Changing an antibody against an RNA-binding protein from Cytophagales

The target is an RNA-binding protein from Cytophagales, or possibly one domain of it: MEKFTLQKDEDFIQLNDLMKVLNWVGSGGEAKQIILSEQVTVNGSIEMRVRRKLHSGDKVQWGDLSAEIS

The starting antibody Fv, numbered sequentially along each chain, is: VH: EVQLQESGPSLVKPSQTLSLTCSVTGDSVTSAQRSWIRKFPGNKLEYMGYINLDGSTFYHPSLKSRISITRDTSKNQYYLQLNSVTTEDTATYYCASIQKGVWGAGTTVTVSS VL: DIVLTQSPATLSVTPGDSVSLSCRASQSIFSLLHWYQQKSHESPRLLIKYASQSVSGIPSRFSGSGSGTDFTLSINSVETEDFGMYFCQQLLSRLFTFGGGTKLEIK

Predicted starting complex, target first:
Amino acid sequence: MEKFTLQKDEDFIQLNDLMKVLNWVGSGGEAKQIILSEQVTVNGSIEMRVRRKLHSGDKVQWGDLSAEIS
Amino acid sequence: EVQLQESGPSLVKPSQTLSLTCSVTGDSVTSAQRSWIRKFPGNKLEYMGYINLDGSTFYHPSLKSRISITRDTSKNQYYLQLNSVTTEDTATYYCASIQKGVWGAGTTVTVSS
Amino acid sequence: DIVLTQSPATLSVTPGDSVSLSCRASQSIFSLLHWYQQKSHESPRLLIKYASQSVSGIPSRFSGSGSGTDFTLSINSVETEDFGMYFCQQLLSRLFTFGGGTKLEIK
Repeated sequence: MEKFTLQKDEDFIQLNDLMKVLNWVGSGGEAKQIILSEQVTVNGSIEMRVRRKLHSGDKVQWGDLSAEIS
Repeated sequence: EVQLQESGPSLVKPSQTLSLTCSVTGDSVTSAQRSWIRKFPGNKLEYMGYINLDGSTFYHPSLKSRISITRDTSKNQYYLQLNSVTTEDTATYYCASIQKGVWGAGTTVTVSS
Repeated sequence: DIVLTQSPATLSVTPGDSVSLSCRASQSIFSLLHWYQQKSHESPRLLIKYASQSVSGIPSRFSGSGSGTDFTLSINSVETEDFGMYFCQQLLSRLFTFGGGTKLEIK
């Protein structure tokens, strides 16, 4: 499980942006298509909101890739 | 460093159930999506389906009536069951992690009377 | 279903040649494509992830390019250890389909 640390002046990152920053995808458009295809979970539940705000402690999964926000 | 290893019978009779085990080491079976793939004679690969972290499953539409993927957290294993097999189910079966591209060594299953 | 068509089916080359293998998708898959090598009696080995990204431990002579529907795996100066089967796989759909494969063989 990867760790992603929020910047000091941010209390969240959007789901699509996280997937891009972690290089799980190459673009926000790719993230959007994967999210809308019901392949991504946040805290164990399927997440369909492309710009879902992720806060410290949230866990994100796409197949065998995972990350925790800290 | 996650390792996947298939085990099960190498010969199954037509109309019987094919049952295979994937042993997972270096990771928890529930920490990632766990997949089954098979390779037919002639080098055709077919994605069969997965079990997700929450235990939900997705199956290839052509297999949906016959396939079951389950897991046992205490043994750190997940399983393939394929009912009512025919000679067309003869293949090498792999467990795999799709996004990371990690595959088990594979186990060859022959369906013959 | 997303269909991946690989060409050529067989590619016969001499070691030292540079080659390109094609994978074409029936719809845009963006860059969501993996390339695999499979030698006889071995499991598939990931060569290129997400169309063009390098994989640790894979020789630099392997490279990938393309996006959308047309993808290429390039091998600069083929070595004898490179002969075998090559497959593409799409990751856009939950039904993670594969191409039919290209056999790379010695001429």

None of these binders has been made or tested, so every structure and outcome here is a prediction.

We begin with heavy-chain S31->N + light-chain S31->N, both in CDR1 loops. The heavy-chain serine has no steady contact, and the light-chain one grazes target E30. The modelled interaction gets much weaker. The candidate cannot be placed reliably on the target, so we cannot blame either asparagine or say why.

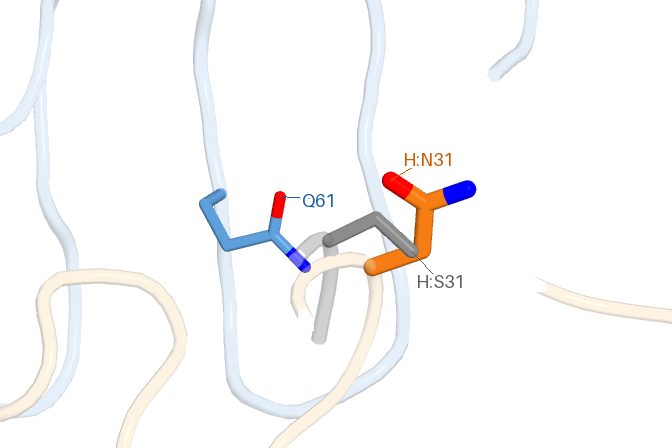
Heavy-chain S31->N near target Q61, with the candidate laid onto the earlier pose; in close-ups the old side chain is gray, the new one orange and target residues blue. Here and below, any dashes link polar atoms that lie close in one sampled model; the discussion ignores those that don't recur across predictions.

Next comes light-chain F96->M in CDR-L3, where the phenylalanine just brushes target Q39. The predicted effect is negative, and the pose is uncertain. Perhaps the rigid ring supports the loop in a way that flexible methionine cannot.

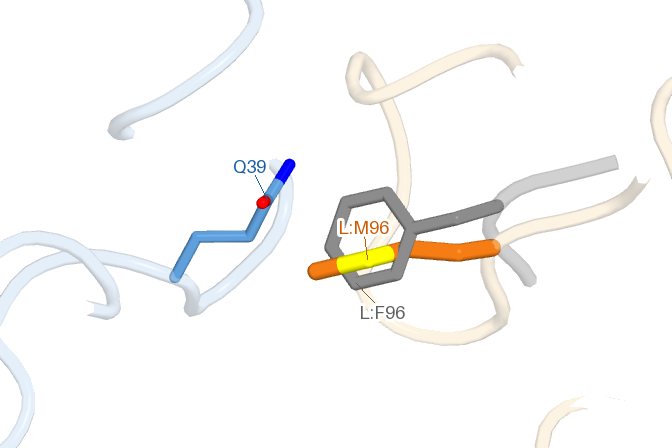
Light-chain F96->M beside target Q39.

In the same loop, we try light-chain S93->D. This serine also touches target Q39 only lightly. The modelled interface improves, and the candidate becomes the working design. The aspartate merely skims target S37 and Q39, but neighboring light-chain R94 gains a hydrogen bond to the backbone of target E38. The benefit may be indirect, with the carboxylate helping to position the loop.

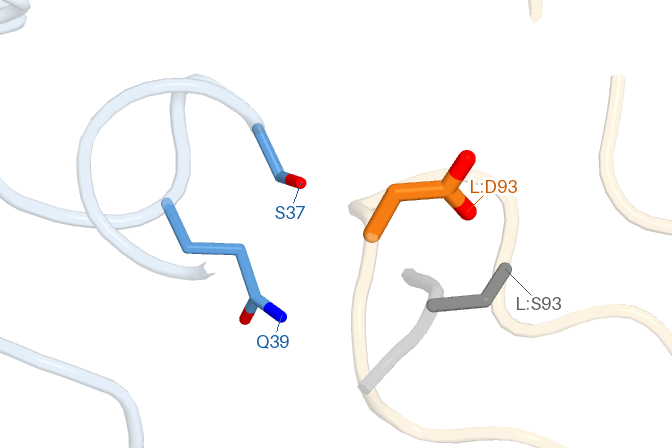
Light-chain S93->D with target S37 and Q39.

Now consider light-chain Y50->M in CDR-L2, replacing a tyrosine with no consistent target contact. The candidate is superior by the score, and we carry it forward. Methionine packs against target W62, plausibly because a flexible nonpolar chain can mold itself to the ring. Other contacts shift too: heavy-chain Q33 trades a backbone hydrogen bond to target D64 for one to G63, and heavy-chain A32 settles against D64. The gain may therefore be partly a matter of overall fit.

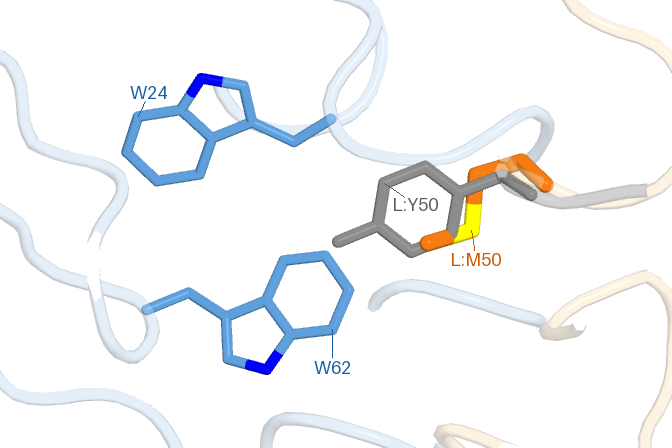
Light-chain Y50->M with target W24 and W62, the old binder laid onto the new pose.

Back in CDR-L3, we make light-chain L92->I. The leucine rests on target Q33, and its backbone hydrogen-bonds to target Q39. The modelled interaction gets stronger, so this joins the working design. Isoleucine keeps both contacts and adds a backbone bond to target S37, while light-chain M50 reaches target V25. Branching closer to the backbone may favor a loop shape suited to these bonds.

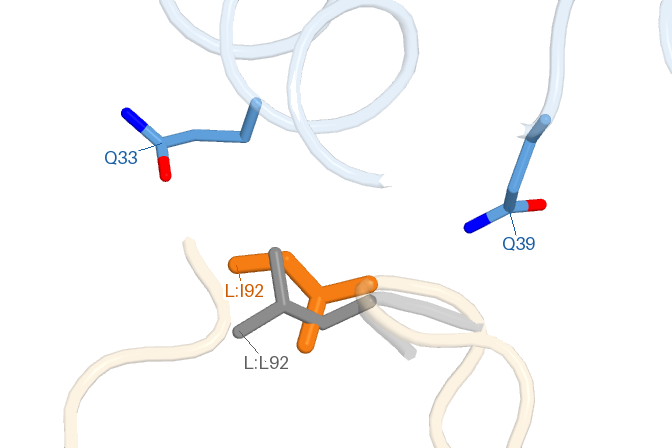
Light-chain L92->I with target Q33 and Q39.

The next candidate is heavy-chain Q33->L + light-chain L91->K. The glutamine, in CDR-H1, lies against target G63 and bonds to it backbone to backbone. The leucine, in CDR-L3, packs against target W62 and makes a backbone bond to Q39. The modelled interface deteriorates sharply. Heavy-chain L33 has no steady contact, light-chain K91 keeps the bond but leaves W62, and CDR-H3 loses bonds to target D64. Either change could be responsible.

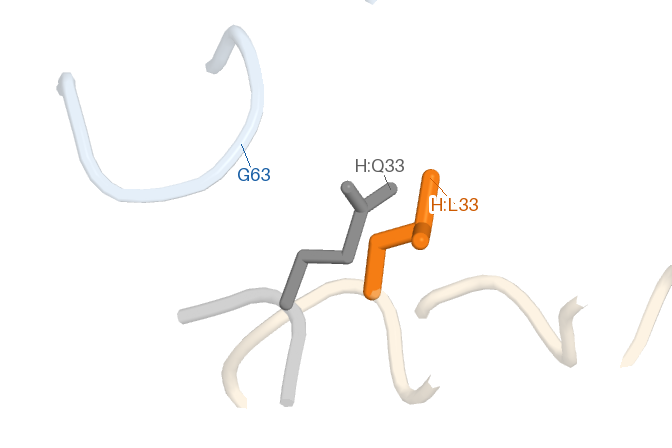
Heavy-chain Q33->L beside target G63.

We move to CDR-H3 with heavy-chain I98->Y. The isoleucine hydrogen-bonds to target D64 through its backbone. This candidate is inferior by the score. That bond survives and some new contacts appear, but heavy-chain Q99 comes off target L65 and light-chain L91 comes off target W62. The large ring may displace its neighbors.

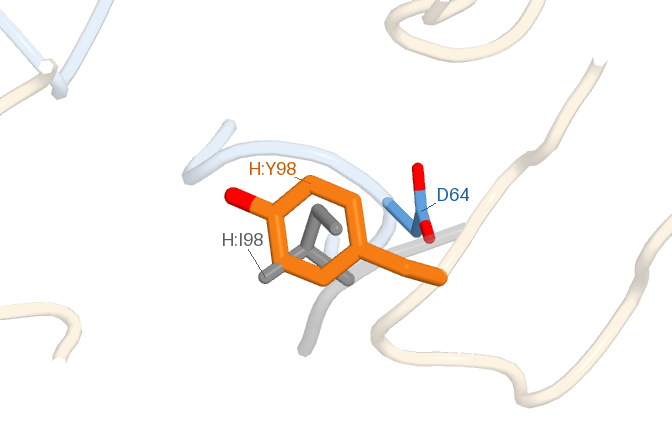
Heavy-chain I98->Y beside target D64.

At the same position, with its backbone bond to target D64, we try heavy-chain I98->L. The predicted effect is strongly negative. Leucine only grazes D64, and light-chain F30 loses its packing on target G29. Since leucine is the same size as isoleucine, both results suggest that the particular branched shape matters here.

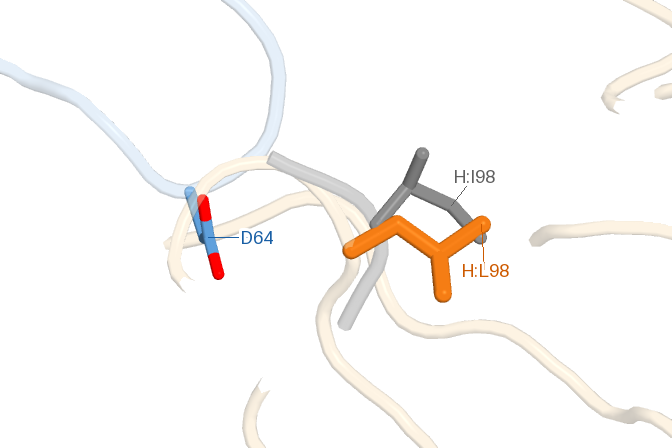
Heavy-chain I98->L beside target D64.

Then comes light-chain F96->D, with the phenylalanine now packed against target Q39. The modelled interaction becomes far weaker, and no dependable pose emerges. With the methionine result, this suggests a need for the ring, and a charge in its place may be especially costly.

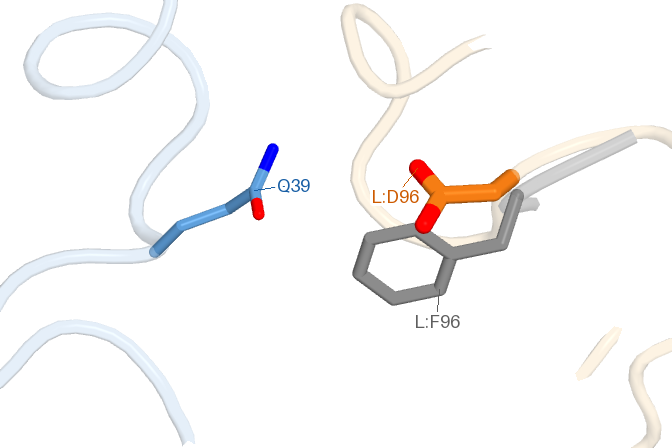
Light-chain F96->D beside target Q39.

Consider heavy-chain Q99->M in CDR-H3. The glutamine packs against target W62, G63 and L65, and hydrogen-bonds to D64 through both its backbone and its side chain. The candidate is far inferior by the score. Methionine keeps the packing and the backbone bond, but without an amide it cannot make the side-chain bond to the D64 backbone. That bond probably fixes the register, since light-chain M50 and L91 also lose their packing.

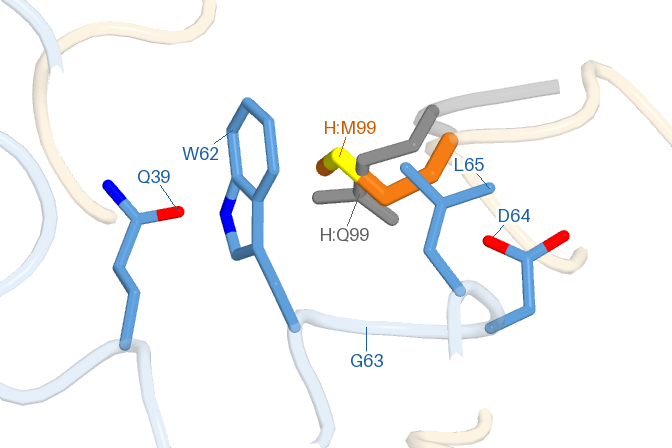
Heavy-chain Q99->M with target Q39, W62, G63, D64 and L65.

Next we pair light-chain L91->F + light-chain R94->N. The leucine contacts target W62 and Q39, while the arginine rests on Q39 and forms a salt bridge with target E38. The modelled interface deteriorates greatly. Phenylalanine keeps W62 but loses the backbone bond to Q39, and the short, neutral asparagine loses the salt bridge. Heavy-chain bonds to target G63 and D64 go as well. We cannot divide the cost between the two changes.

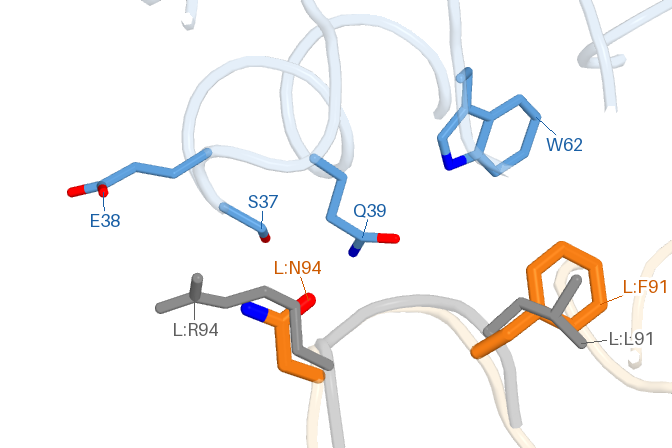
Light-chain L91->F + light-chain R94->N with target S37, E38, Q39 and W62.

Light-chain L91->I changes that leucine alone, again starting from packing on target W62 and a backbone bond to Q39. The predicted effect is negative. Isoleucine retains the packing but not the bond. The branching that suits position 92 may pull the backbone out of line at 91.

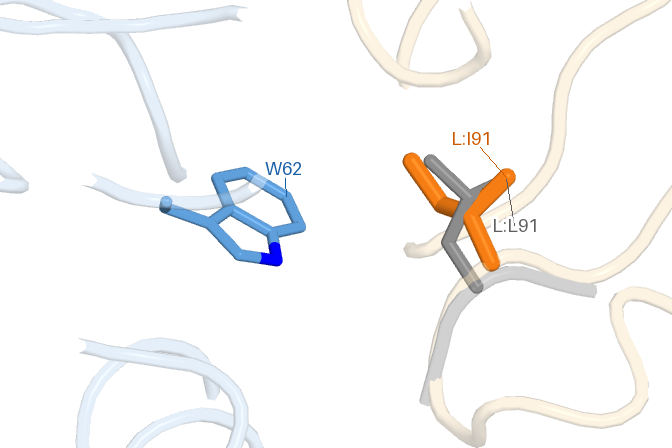
Light-chain L91->I beside target W62.

Now take heavy-chain D54->N + light-chain F30->L. The aspartate, in CDR-H2, hardly meets target G44, and the phenylalanine, in CDR-L1, covers G29, E30 and Q33 on a target helix. The modelled interface improves, and both changes enter the working design. Asparagine hydrogen-bonds to the G44 backbone, perhaps because its amide can donate where aspartate cannot. Leucine gives up G29 but keeps E30 and Q33. Neither change can claim the gain alone.

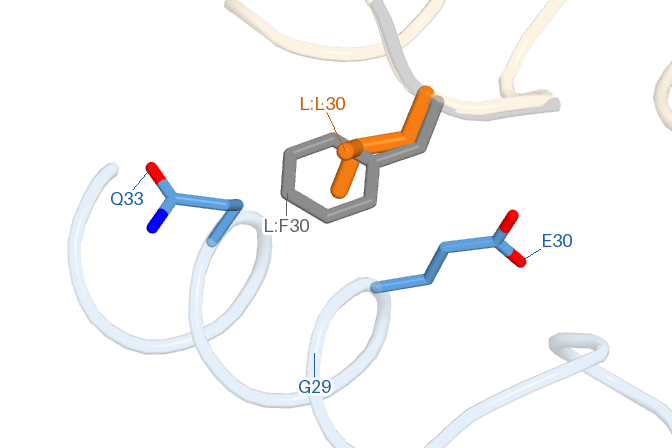
Light-chain F30->L with target G29, E30 and Q33.

We follow with light-chain L30->V, shortening the residue that lies across target E30 and Q33. The modelled interaction gets much weaker. Valine holds only E30, and light-chain S31 loses its backbone bond to that residue. It seems too short to span this part of the helix.

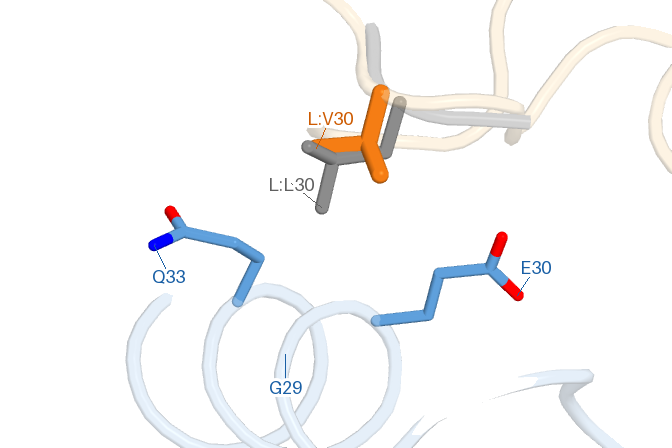
Light-chain L30->V with target G29, E30 and Q33.

Next is light-chain D93->W, where the aspartate lightly touches target S37 and Q39. By the score, this candidate is much inferior. Tryptophan only grazes Q39, while heavy-chain N52 loses its bond to target Q61 and light-chain M50 leaves target V25. The bulky ring finds no useful packing and may unsettle the pose.

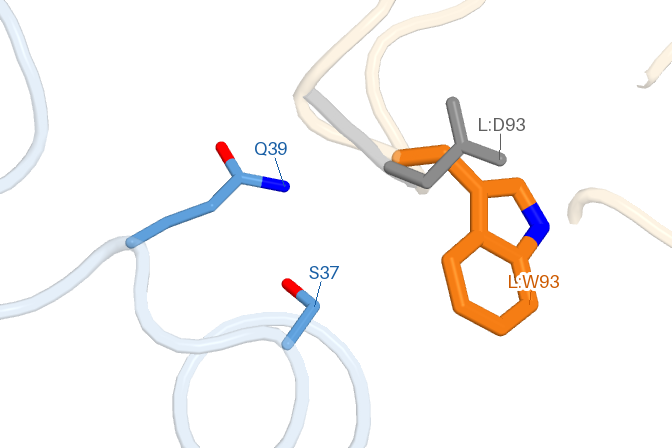
Light-chain D93->W with target S37 and Q39.

We then combine light-chain L91->A + light-chain D93->S. The leucine engages target W62 and Q39, and the aspartate skims S37 and Q39. The predicted effect is large and negative. Both replacements make only glancing contacts, light-chain I92 loses its bond to target S37, and light-chain F96 comes off Q39. Alanine is probably too small to reach W62, but restoring the serine also undoes an earlier gain, so both may contribute.

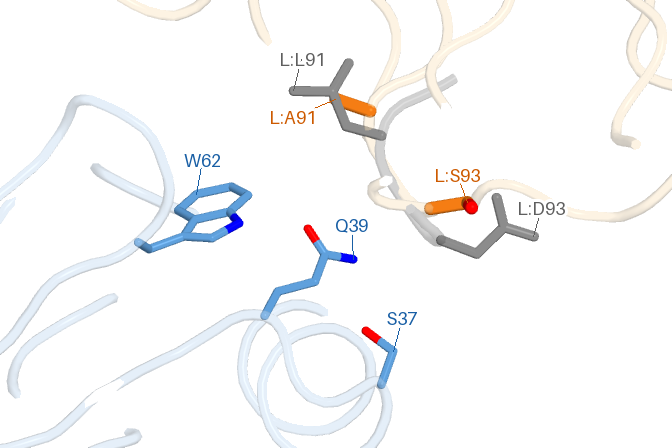
Light-chain L91->A + light-chain D93->S with target S37, Q39 and W62.

With light-chain L30->K, we return to the leucine on target E30 and Q33. The modelled interface deteriorates. Lysine keeps both contacts and adds target G29, so the contacts do not explain the result. It forms no salt bridge with E30, and may pay for partly burying its charge.

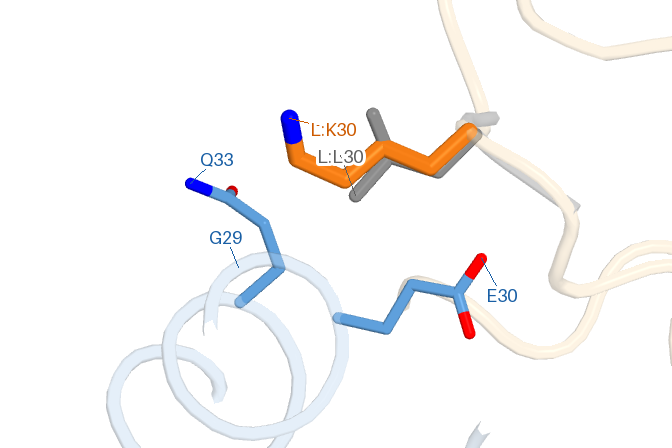
Light-chain L30->K with target G29, E30 and Q33.

We also try light-chain R94->G, removing a side chain that at this stage packs against target Q39. The modelled interaction gets far weaker. Glycine scarcely reaches Q39, and light-chain F96 loses its packing there too. Both the missing side chain and a more flexible loop could be at work.

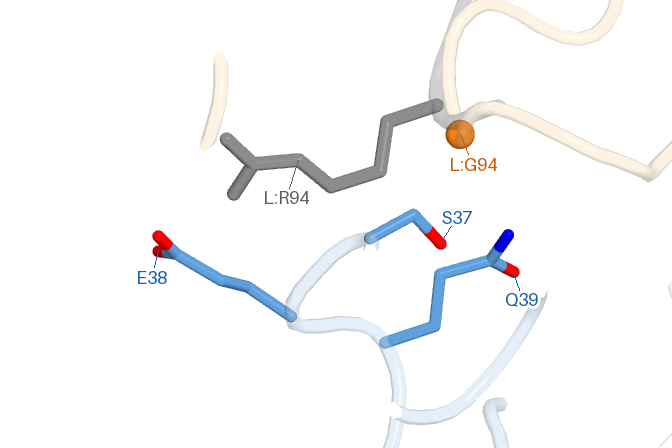
Light-chain R94->G with target S37, E38 and Q39.

The best design overall carries heavy-chain D54->N + light-chain F30->L + light-chain Y50->M + light-chain L92->I + light-chain S93->D. It is far superior to the start by the score, and its interface is predicted with confidence: VH: EVQLQESGPSLVKPSQTLSLTCSVTGDSVTSAQRSWIRKFPGNKLEYMGYINLNGSTFYHPSLKSRISITRDTSKNQYYLQLNSVTTEDTATYYCASIQKGVWGAGTTVTVSS VL: DIVLTQSPATLSVTPGDSVSLSCRASQSILSLLHWYQQKSHESPRLLIKMASQSVSGIPSRFSGSGSGTDFTLSINSVETEDFGMYFCQQLIDRLFTFGGGTKLEIK

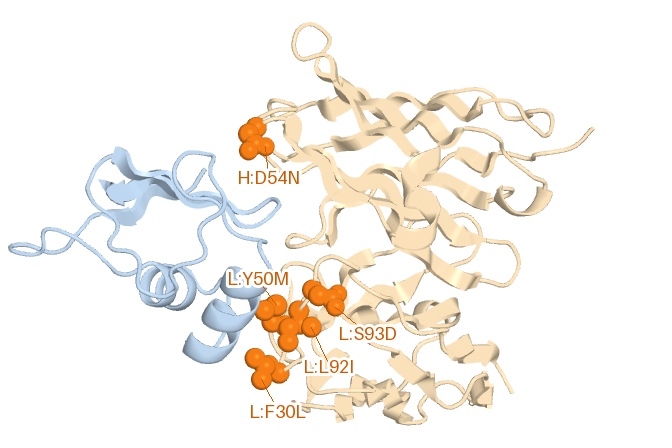
The final complex, with the target pale blue, the binder pale orange and side chains that differ from the start as orange spheres.

So what does this target want? Along its Q61 to L65 stretch, the predictions favor well-aligned hydrogen bonds from the heavy chain. Heavy-chain Q33 meets the G63 backbone, while heavy-chain I98, Q99 and K100 bond to D64, with isoleucine's shape preferred at 98 and a side-chain amide at 99. Heavy-chain N52 and N54 offer amides to target Q61 and G44, though N54 was only assessed alongside another change.

Around target S37 to Q39, the predictions favor a precisely shaped light-chain CDR3: leucine at 91, which also covers target W62, isoleucine at 92, aspartate at 93, a long arginine at 94 and an aromatic ring at 96. They also favor flexible, nonpolar methionine at light-chain 50, near target V25, and a nonpolar side chain at light-chain 30 long enough to span target E30 and Q33.

The predictions argue against extra bulk at heavy-chain 98 or light-chain 93, against trimming light-chain L30 or R94, and against charge at light-chain 30 or 96. Even swaps of similar size fare poorly in the models when they cost a hydrogen bond to target Q39 or D64.